# Improving a Nanobody Against a Streptomyces CHRD Domain-Containing Protein, One Mutation at a Time

The target is a CHRD domain-containing protein from Streptomyces, and the binder is a nanobody.

Target sequence: MRVSTAAATAALGAAALLASTAGTATAAPAAPADPVGGHGTHLVLLDGAQEVPGPGDPDGTGRFLYRISHGKLCYKLSVENVAPPTAAHIHIGQSGEAGPVIVTLNTPPENGSSSGCIRAQRTQTEANASTVLTYWELQGIKQNPFFFYTNVHNAQFPAGAVRGQL

Starting nanobody sequence: QVKLEESGGGLVQAGGSLRLSCAASGRTFSIYIAGWFRQTPGKERELVAAIFWRDGNTHYADSVKGRFTISRDNAKSTVYLQMNSLKPEDTAVYYCAAKVSDSSGWYWGPGTQVTVSS

A model of the two together, with the target as the first chain:
Amino acid sequence: MRVSTAAATAALGAAALLASTAGTATAAPAAPADPVGGHGTHLVLLDGAQEVPGPGDPDGTGRFLYRISHGKLCYKLSVENVAPPTAAHIHIGQSGEAGPVIVTLNTPPENGSSSGCIRAQRTQTEANASTVLTYWELQGIKQNPFFFYTNVHNAQFPAGAVRGQL
Amino acid sequence: QVKLEESGGGLVQAGGSLRLSCAASGRTFSIYIAGWFRQTPGKERELVAAIFWRDGNTHYADSVKGRFTISRDNAKSTVYLQMNSLKPEDTAVYYCAAKVSDSSGWYWGPGTQVTVSS
């Protein structure tokens, strides 16, 4: 499933896994500093058509890069052509359904990106349930990414502007 | 407030079958997804199978596809795991779990031991 998503990213999806630069005459000072770069990184493409209830933003897009290692999920979330985001989440939910939040992500700026790492813990409390993953939720994303999605909300689309299945 | 209780574990020879049951009680109408997880000593708890409560769509870990079947009976608020063609590698404590739409976490049963001998 994650390999199929790379194909949807266009023909250059493989270069993203290597934090590629143009690699030719340019010193590539714009070379991506990718905190989730390297093998084992998964790319998720977000758009408004995937949102439920929906559709979300017809022109909005997003990219969610994530990697799971050493009991952590690390990520970079970016959006384009959306009104200023107000929240970002990972949810448990099948394609075509809305499901509950499992963790809150750092909200990306309008036409920009956010990043972070979320450490899995054995237990959650009501106070931290939206800021940590349980160990089984992390394992669920690792083994069954299809059951999870990422989305970004804004005031224009409070139920979600853009969404992508992991 | 959902309570889960597993049953049906035990000792079985390789190639055999077992059926696990998980009775849910409390606010069972709020269950969004239920599933079976398993854990061996020293390893992380892993998803075995999951079922979406309303439409019954299922998902399986690759290691159990074709051998295990998850099902549910919404009227009895019960989730089942039929385990066929059991292998010694399936030996684990099996946990029933559910995620509800209005809770921040998962509800877990106490677990039931499954032991597959060669």

Every structure and every binding effect described here was computed, and none of these nanobodies was made or tested in a laboratory. Residues are numbered sequentially along each chain, not by an antibody numbering scheme.

## Candidate 1: Phe52 to Ile

This mutation replaced Phe52, in the nanobody's CDR2, with isoleucine. Predicted binding was reduced, so the parent sequence stayed as it was. In the parent, the Phe52 ring lay against Gln94 and Phe147 of the target. The mutant could not be placed reliably, so its new contacts are unknown. Isoleucine is also greasy, but it has no aromatic ring, and that may be what the site missed.

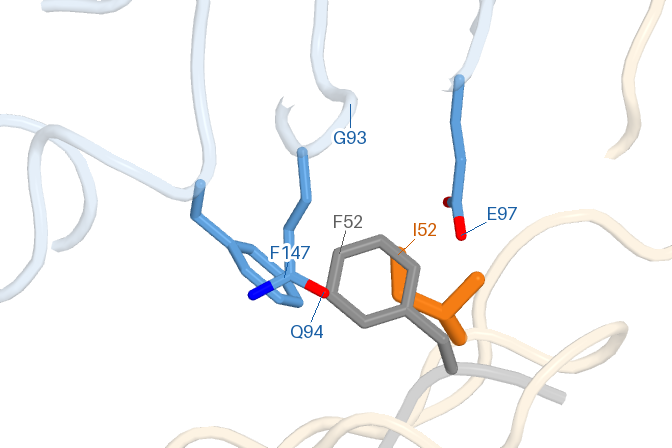
Close-up of binder mutation Phe52 to Ile, with the old side chain in gray, the new one in orange, and target residues Gly93, Gln94, Glu97 and Phe147 in blue. The close-ups each come from a single predicted structure, whose polar contacts are dashed; the text follows the consensus of the predictions, so the two can differ.

## Candidate 2: Ser104 to Asn

Here Ser104, in CDR3, became asparagine. The mutant was expected to be a weaker binder and was not carried forward. Ser104 had only a marginal contact with the target's Ala129, and the model gave no dependable position for the replacement. Asparagine is larger than serine, so crowding is one possible reason, but the contacts cannot confirm it.

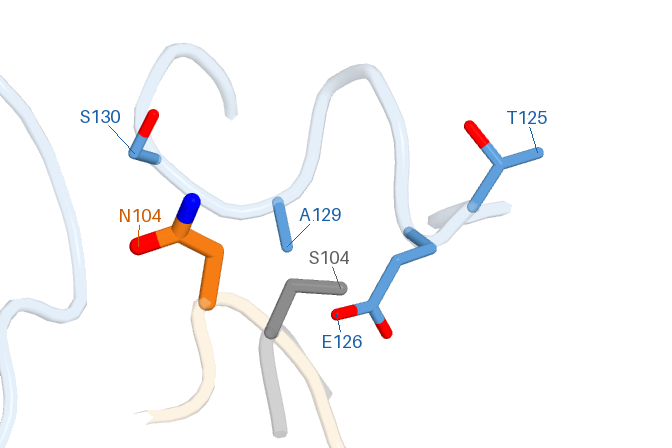
Close-up of binder mutation Ser104 to Asn, with target residues Thr125, Glu126, Ala129 and Ser130.

## Candidate 3: Asp55 to Ser

In CDR2, the negatively charged Asp55 was exchanged for the small, neutral serine. Predicted binding was improved, and this mutant became the parent sequence. Asp55 had hydrogen-bonded to the target's Gln94 but also sat close to Glu97, which carries the same negative charge. Ser55 kept only a slight contact with Gln94. Since the hydrogen bond was lost, the gain probably came from removing the repulsion between the two acids.

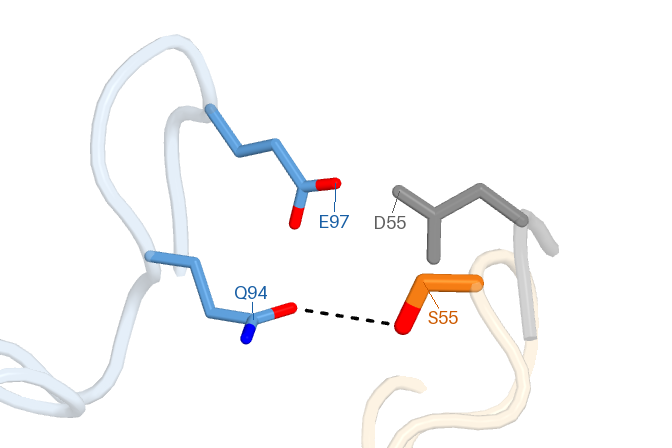
Close-up of binder mutation Asp55 to Ser, with target residues Gln94 and Glu97.

## Candidate 4: Ser101 to Thr and Gly105 to Leu

Two CDR3 mutations were made together: Ser101 to threonine and Gly105 to leucine. The pair was expected to be a stronger binder, and both mutations were carried forward. Position 101 changed little, going from slight contact with the target's Gly99 and Pro100 to slight contact with Pro100 alone. Position 105 changed more: glycine had only grazed Gln124 and Ala129, while Leu105 lay firmly against Gln124, Thr125 and Ala129. Nearby, the binder's Ser104 gained contact with Ala129 and Ser130, and its Leu47 with Trp136, although His59 lost its contact with Asn144. The added nonpolar surface of Leu105 is a plausible cause, but the two mutations were not separated.

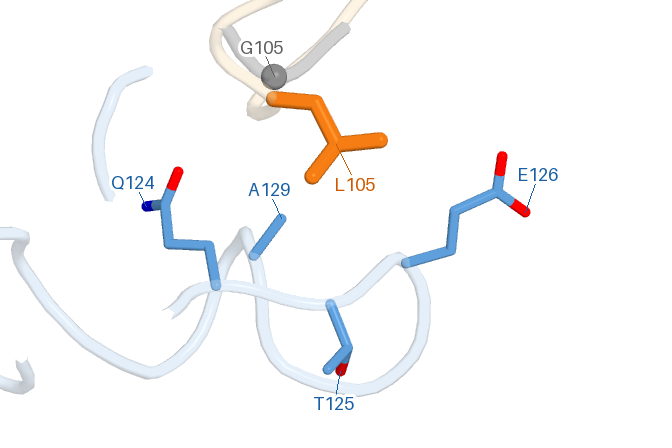
Close-up of binder mutation Gly105 to Leu, with target residues Gln124, Thr125, Glu126 and Ala129.

## Candidate 5: Val100 to Pro

Val100, in CDR3, was replaced by proline. Predicted binding was essentially unchanged, and the parent sequence was kept. Both side chains made only slight contact with the target's Pro100. With so little touching the target before or after, a small effect is unsurprising.

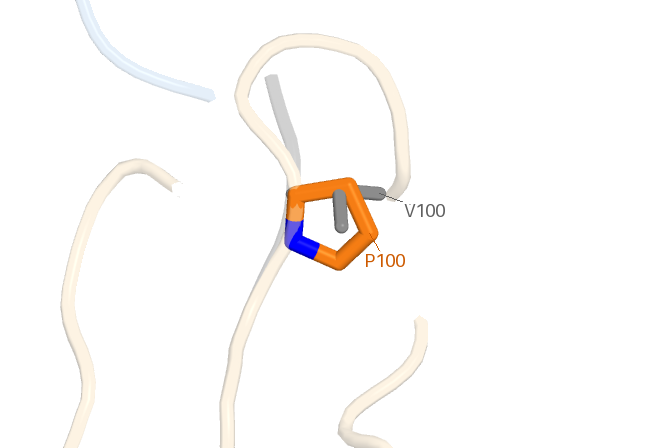
Close-up of binder mutation Val100 to Pro, where no target residue is close enough to be drawn.

## Candidate 6: Phe52 to Pro

Phe52 was mutated again, this time to proline. Predicted binding was reduced, and the mutation was dropped. Pro52 kept a faint contact with the target's Gln94 and lost Phe147 altogether. The backbone of the binder's Asn57 gained a hydrogen bond to Gln94, but Tyr32 lost its hydrogen bond to the backbone of Gln94, Leu47 lost Trp136, and Lys99 lost Ile92. As with isoleucine, the missing aromatic ring is a likely contributor.

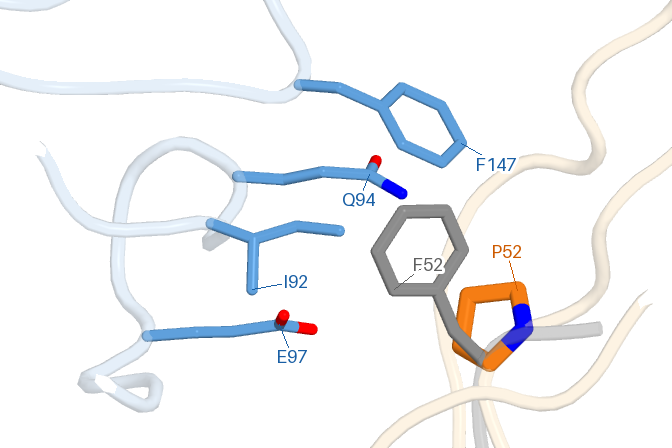
Close-up of binder mutation Phe52 to Pro, with target residues Ile92, Gln94, Glu97 and Phe147.

## Candidate 7: Val100 to Leu and Thr101 to Ile

These neighboring CDR3 residues were both given larger nonpolar side chains. Predicted binding was improved, and the double mutant became the parent sequence. Leu100, like Val100, only brushed the target's Pro100. Ile101 moved from slight contact with Pro100 to firmer contact with Gly99, while the binder's Leu47 lost its contact with Trp136. The extra nonpolar surface at position 101 may have helped, but the two contributions cannot be told apart.

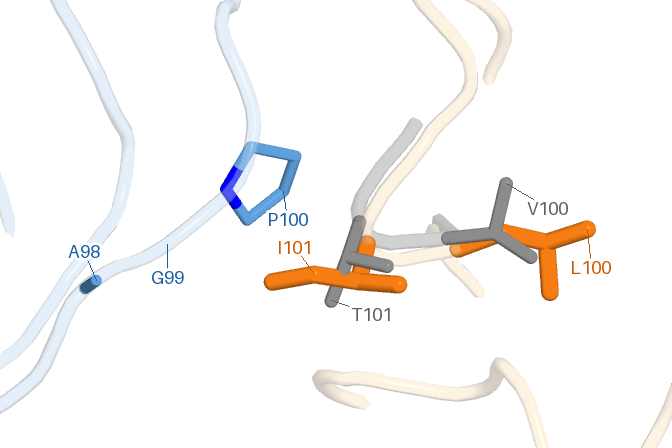
Close-up of binder mutations Val100 to Leu and Thr101 to Ile, with target residues Ala98, Gly99 and Pro100.

## Candidate 8: Phe52 to Lys and Ser55 to Lys

Two lysines were introduced into CDR2, at positions 52 and 55. The double mutant was expected to be a weaker binder, so the parent sequence was retained. Both lysines formed salt bridges with the target's Glu97, and Lys52 also hydrogen-bonded to Gln94. In exchange, Phe52's contact with Phe147 was gone, Tyr32 lost its contact with Gly93 and its hydrogen bond to the backbone of Gln94, and Ile33 lost Ile92. The new charge pairs apparently did not make up for these losses, though neither lysine was tested alone.

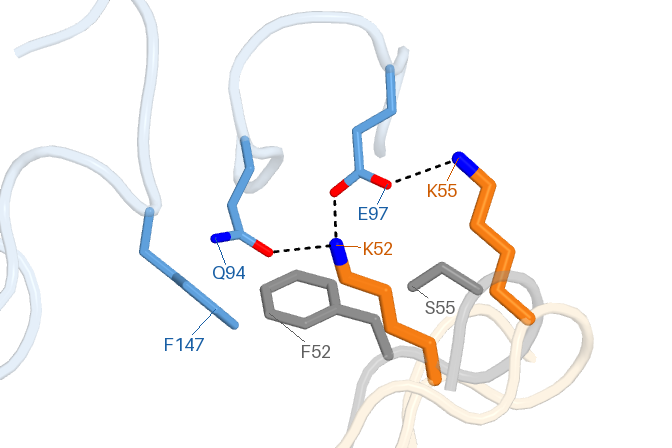
Close-up of binder mutations Phe52 to Lys and Ser55 to Lys, with target residues Gln94, Glu97 and Phe147.

## Candidate 9: Tyr32 to Leu and Lys99 to Asp

This candidate changed Tyr32, in CDR1, to leucine and Lys99, in CDR3, to aspartate. Predicted binding was greatly reduced, and neither mutation was kept. Tyr32 had touched Ile92, Gly93, Gly99 and Pro100 of the target and hydrogen-bonded to Glu97 and to the backbone of Gln94. Lys99 had touched Ile92, Pro100 and Ile102 and formed a salt bridge with Glu137. The mutant had no dependable pose. Leucine cannot make tyrosine's hydrogen bonds, and aspartate would bring negative charge toward Glu137. Either could have contributed.

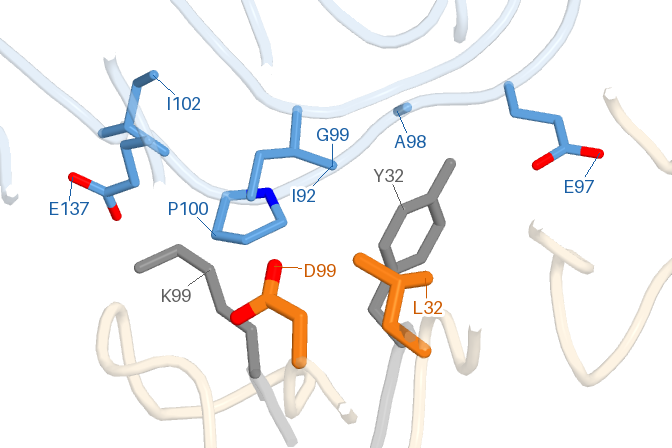
Close-up of binder mutations Tyr32 to Leu and Lys99 to Asp, with target residues Ile92, Glu97, Ala98, Gly99, Pro100, Ile102 and Glu137.

## Candidate 10: Tyr32 to Ile

Only Tyr32 was altered this time, to isoleucine. Predicted binding again fell greatly, and the parent sequence remained in place. The pose was too uncertain to show what replaced the tyrosine's contacts. Because this mutation stood alone, it shows that losing Tyr32 was enough for a large predicted loss. A nonpolar side chain without a hydroxyl group or ring probably cannot do both of tyrosine's jobs, hydrogen bonding and packing.

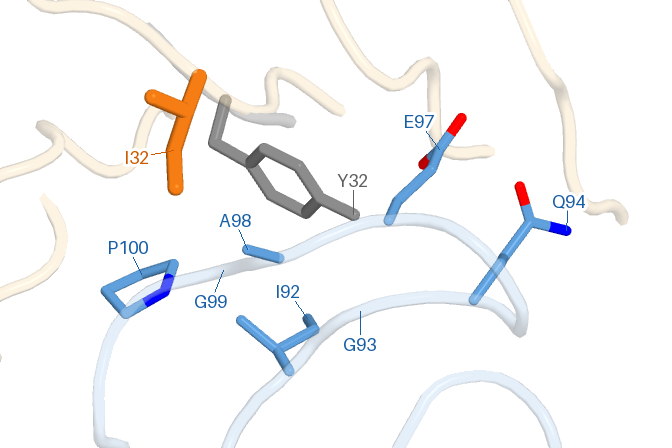
Close-up of binder mutation Tyr32 to Ile, with target residues Ile92, Gly93, Gln94, Glu97, Ala98, Gly99 and Pro100.

## Candidate 11: Trp106 to His

Trp106, in CDR3, was changed to histidine. The mutant was expected to be a weaker binder and was set aside. His106 kept the hydrogen bond to the target's Glu137, packed against that residue, and gained a backbone hydrogen bond to Gln124. The only listed loss was Tyr32's contact with Ile92. These contacts do not readily explain the result. Histidine's smaller, more polar ring may simply be a poorer substitute for tryptophan.

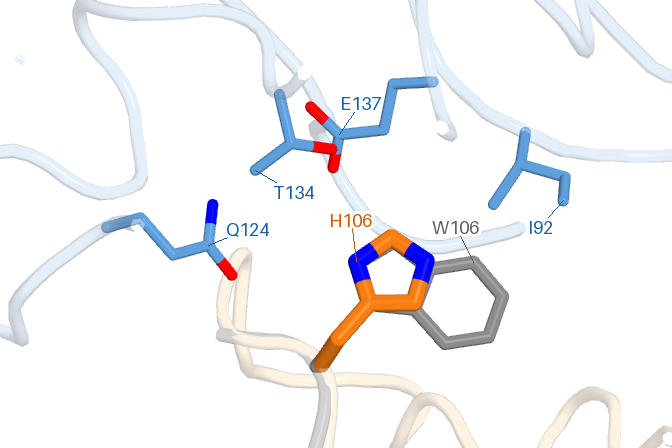
Close-up of binder mutation Trp106 to His, with target residues Ile92, Gln124, Thr134 and Glu137.

## Candidate 12: Trp106 to Tyr

The same tryptophan was next replaced by tyrosine. Predicted binding was greatly reduced, and the parent sequence was not changed. Tyr106 kept the hydrogen bond to the target's Glu137 and packed against both Glu137 and Trp136, while the binder's Glu44 gained contact with Arg122. Leu105, however, lost Gln124 and Thr125. That disturbance may matter, but the contacts do not account for so large a drop. Tyrosine, like histidine, has a smaller ring system than tryptophan.

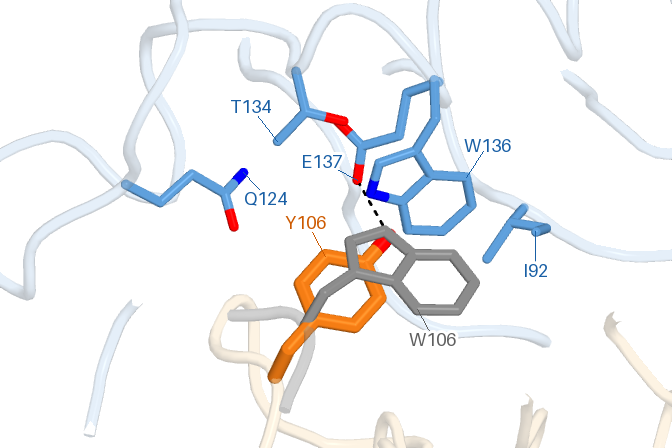
Close-up of binder mutation Trp106 to Tyr, with target residues Ile92, Gln124, Thr134, Trp136 and Glu137.

## Candidate 13: Ile33 to Ser and Leu105 to Ile

One mutation put serine at Ile33, in CDR1, and the other put isoleucine at Leu105, in CDR3. Predicted binding was greatly reduced, so both were discarded. Ile33 had packed against the target's Ile92, and Leu105 against Gln124, Thr125 and Ala129. No trustworthy pose emerged for the mutant. Serine removes nonpolar surface facing Ile92, whereas isoleucine differs from leucine mainly in shape. The blame cannot be divided between them.

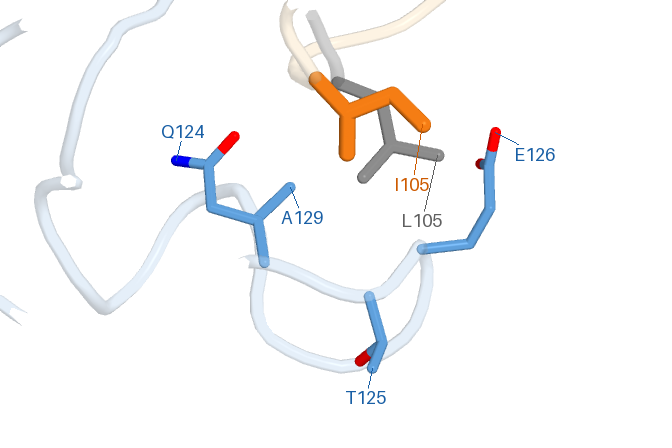
Close-up of binder mutation Leu105 to Ile, with target residues Gln124, Thr125, Glu126 and Ala129.

## Candidate 14: Lys99 to Leu

Lys99, in CDR3, became leucine. Predicted binding was greatly improved, and this mutant became the parent sequence. Leu99 had fewer contacts of its own: it packed against the target's Pro100 but lost Ile92, Ile102 and the salt bridge with Glu137. Elsewhere, the backbones of Ser104 and Trp106 gained hydrogen bonds to Gln124, and Leu105 reached Glu126, while Tyr32 lost Gly99. An uncharged, nonpolar side chain may suit this largely nonpolar patch better than lysine, although the contacts alone do not explain the size of the gain.

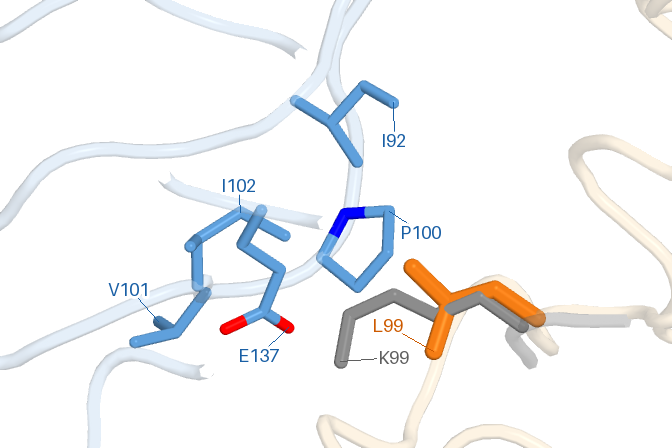
Close-up of binder mutation Lys99 to Leu, with target residues Ile92, Pro100, Val101, Ile102 and Glu137.

## Candidate 15: Ser55 to Arg and Ser104 to Ile

Ser55, in CDR2, became arginine, and Ser104, in CDR3, became isoleucine. The double mutant was expected to be a much weaker binder, and the parent sequence was kept. Arg55 formed a salt bridge with the target's Glu97 and a hydrogen bond to the backbone of Ser95, replacing Ser55's hydrogen bond to Gln94. Ile104 packed against Val101, Ile102, Ala129 and Ser130, but the hydrogen bonds of Ser104 to the backbone of Val101 and, through its own backbone, to Gln124 were gone. Trp106 also lost its backbone hydrogen bond to Gln124, and Trp108 its contact with Trp136. Isoleucine's side chain cannot hydrogen-bond, which may have hurt, but the role of Arg55 remains unresolved.

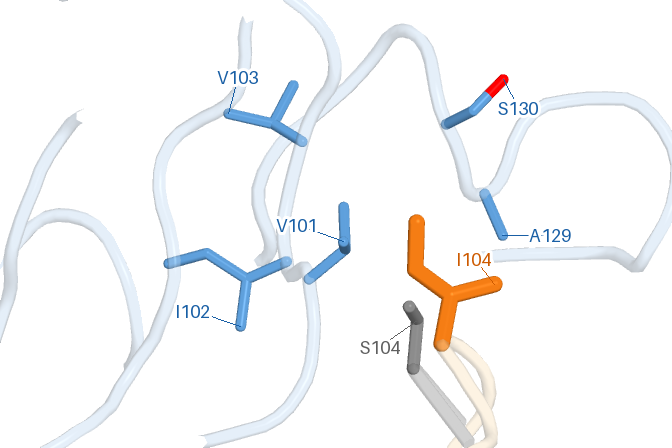
Close-up of binder mutation Ser104 to Ile, with target residues Val101, Ile102, Val103, Ala129 and Ser130.

## Candidate 16: Ser103 to Val and Leu105 to Met

Two more CDR3 residues were changed, Ser103 to valine and Leu105 to methionine. Predicted binding was reduced, and neither mutation was retained. Position 103 shifted from slight contact with the target's Pro100 to slight contact with Glu126. Met105 still packed against Gln124, Thr125 and Glu126 but lost Ala129. The backbone of Ser104 lost its hydrogen bond to Gln124, while Trp106 gained contact with Glu137. Methionine's more flexible chain may fit less well than leucine, but the pair was not separated.

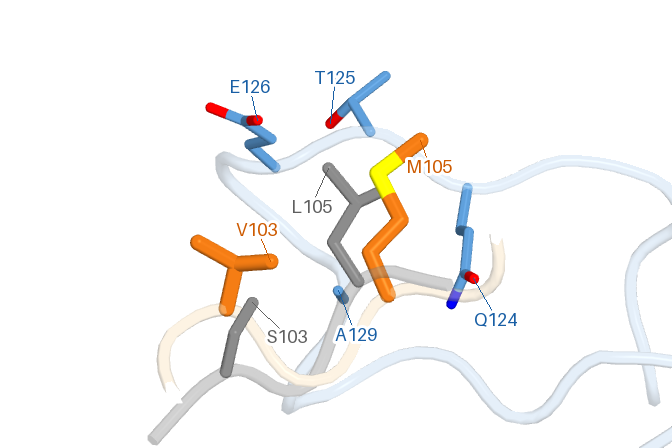
Close-up of binder mutations Ser103 to Val and Leu105 to Met, with target residues Gln124, Thr125, Glu126 and Ala129.

## Candidate 17: Leu99 to Asn

Leu99 was replaced by asparagine, a polar residue of similar size. The mutant was expected to be a weaker binder, so the parent sequence stood. Asn99 made only slight contact with the target's Ile92 and Pro100, where Leu99 had packed firmly against Pro100. The backbone hydrogen bond from Ser104 to Gln124 also disappeared. A polar side chain probably suits this nonpolar surface less well.

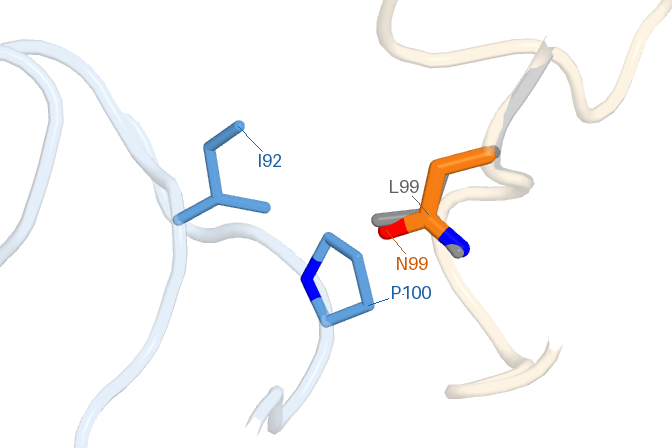
Close-up of binder mutation Leu99 to Asn, with the old binder laid onto the new pose and target residues Ile92 and Pro100 shown.

## The Best Design

The best design was the parent sequence that came from candidate 14. It carries Ser55, Leu99, Leu100, Ile101 and Leu105, and its predicted binding was greatly improved over the starting nanobody.

Final nanobody sequence: QVKLEESGGGLVQAGGSLRLSCAASGRTFSIYIAGWFRQTPGKERELVAAIFWRSGNTHYADSVKGRFTISRDNAKSTVYLQMNSLKPEDTAVYYCAALLIDSSLWYWGPGTQVTVSS

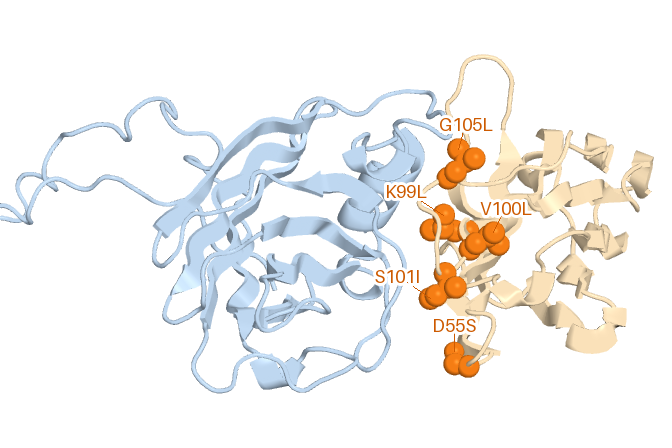
The whole final complex, with the target in pale blue, the binder in pale orange, and the side chains that differ from the start as orange spheres.

## What This Target Wants from a Binder

The predictions favor aromatic residues at three binder positions. Tyr32 combines packing with hydrogen bonds to the target's Glu97 and the backbone of Gln94, and replacing it with isoleucine alone was costly. Phe52 rests on Gln94 and Phe147, and isoleucine, proline and, in a double mutant, lysine all did worse. Trp106 should stay tryptophan, since neither histidine nor tyrosine replaced it, even though both kept the hydrogen bond to Glu137.

Position 99 favors a nonpolar side chain facing the target's Pro100. Leucine was predicted to be much better than lysine, and asparagine was worse than leucine. Position 105 also appears to prefer leucine, near Gln124, Thr125, Glu126 and Ala129, but all the evidence there comes from paired mutations. The same caution applies to the larger nonpolar residues at 100 and 101 and to keeping Ile33 against Ile92.

Small residues look best at two places. At position 55, serine avoids the repulsion that aspartate faced from Glu97. Lysine and arginine formed salt bridges with Glu97, yet appeared only in double mutants with reduced predicted binding. At position 104, serine fits beside Ala129 and Ser130. Asparagine was worse by itself, and isoleucine was worse as part of a pair.

The broader advice is to avoid negative charge near Glu97, to avoid giving up aromatic surface for new charge pairs, and not to judge a mutation by its contact count alone. Leu99 made fewer direct contacts than the lysine it replaced, yet it gave a large predicted gain.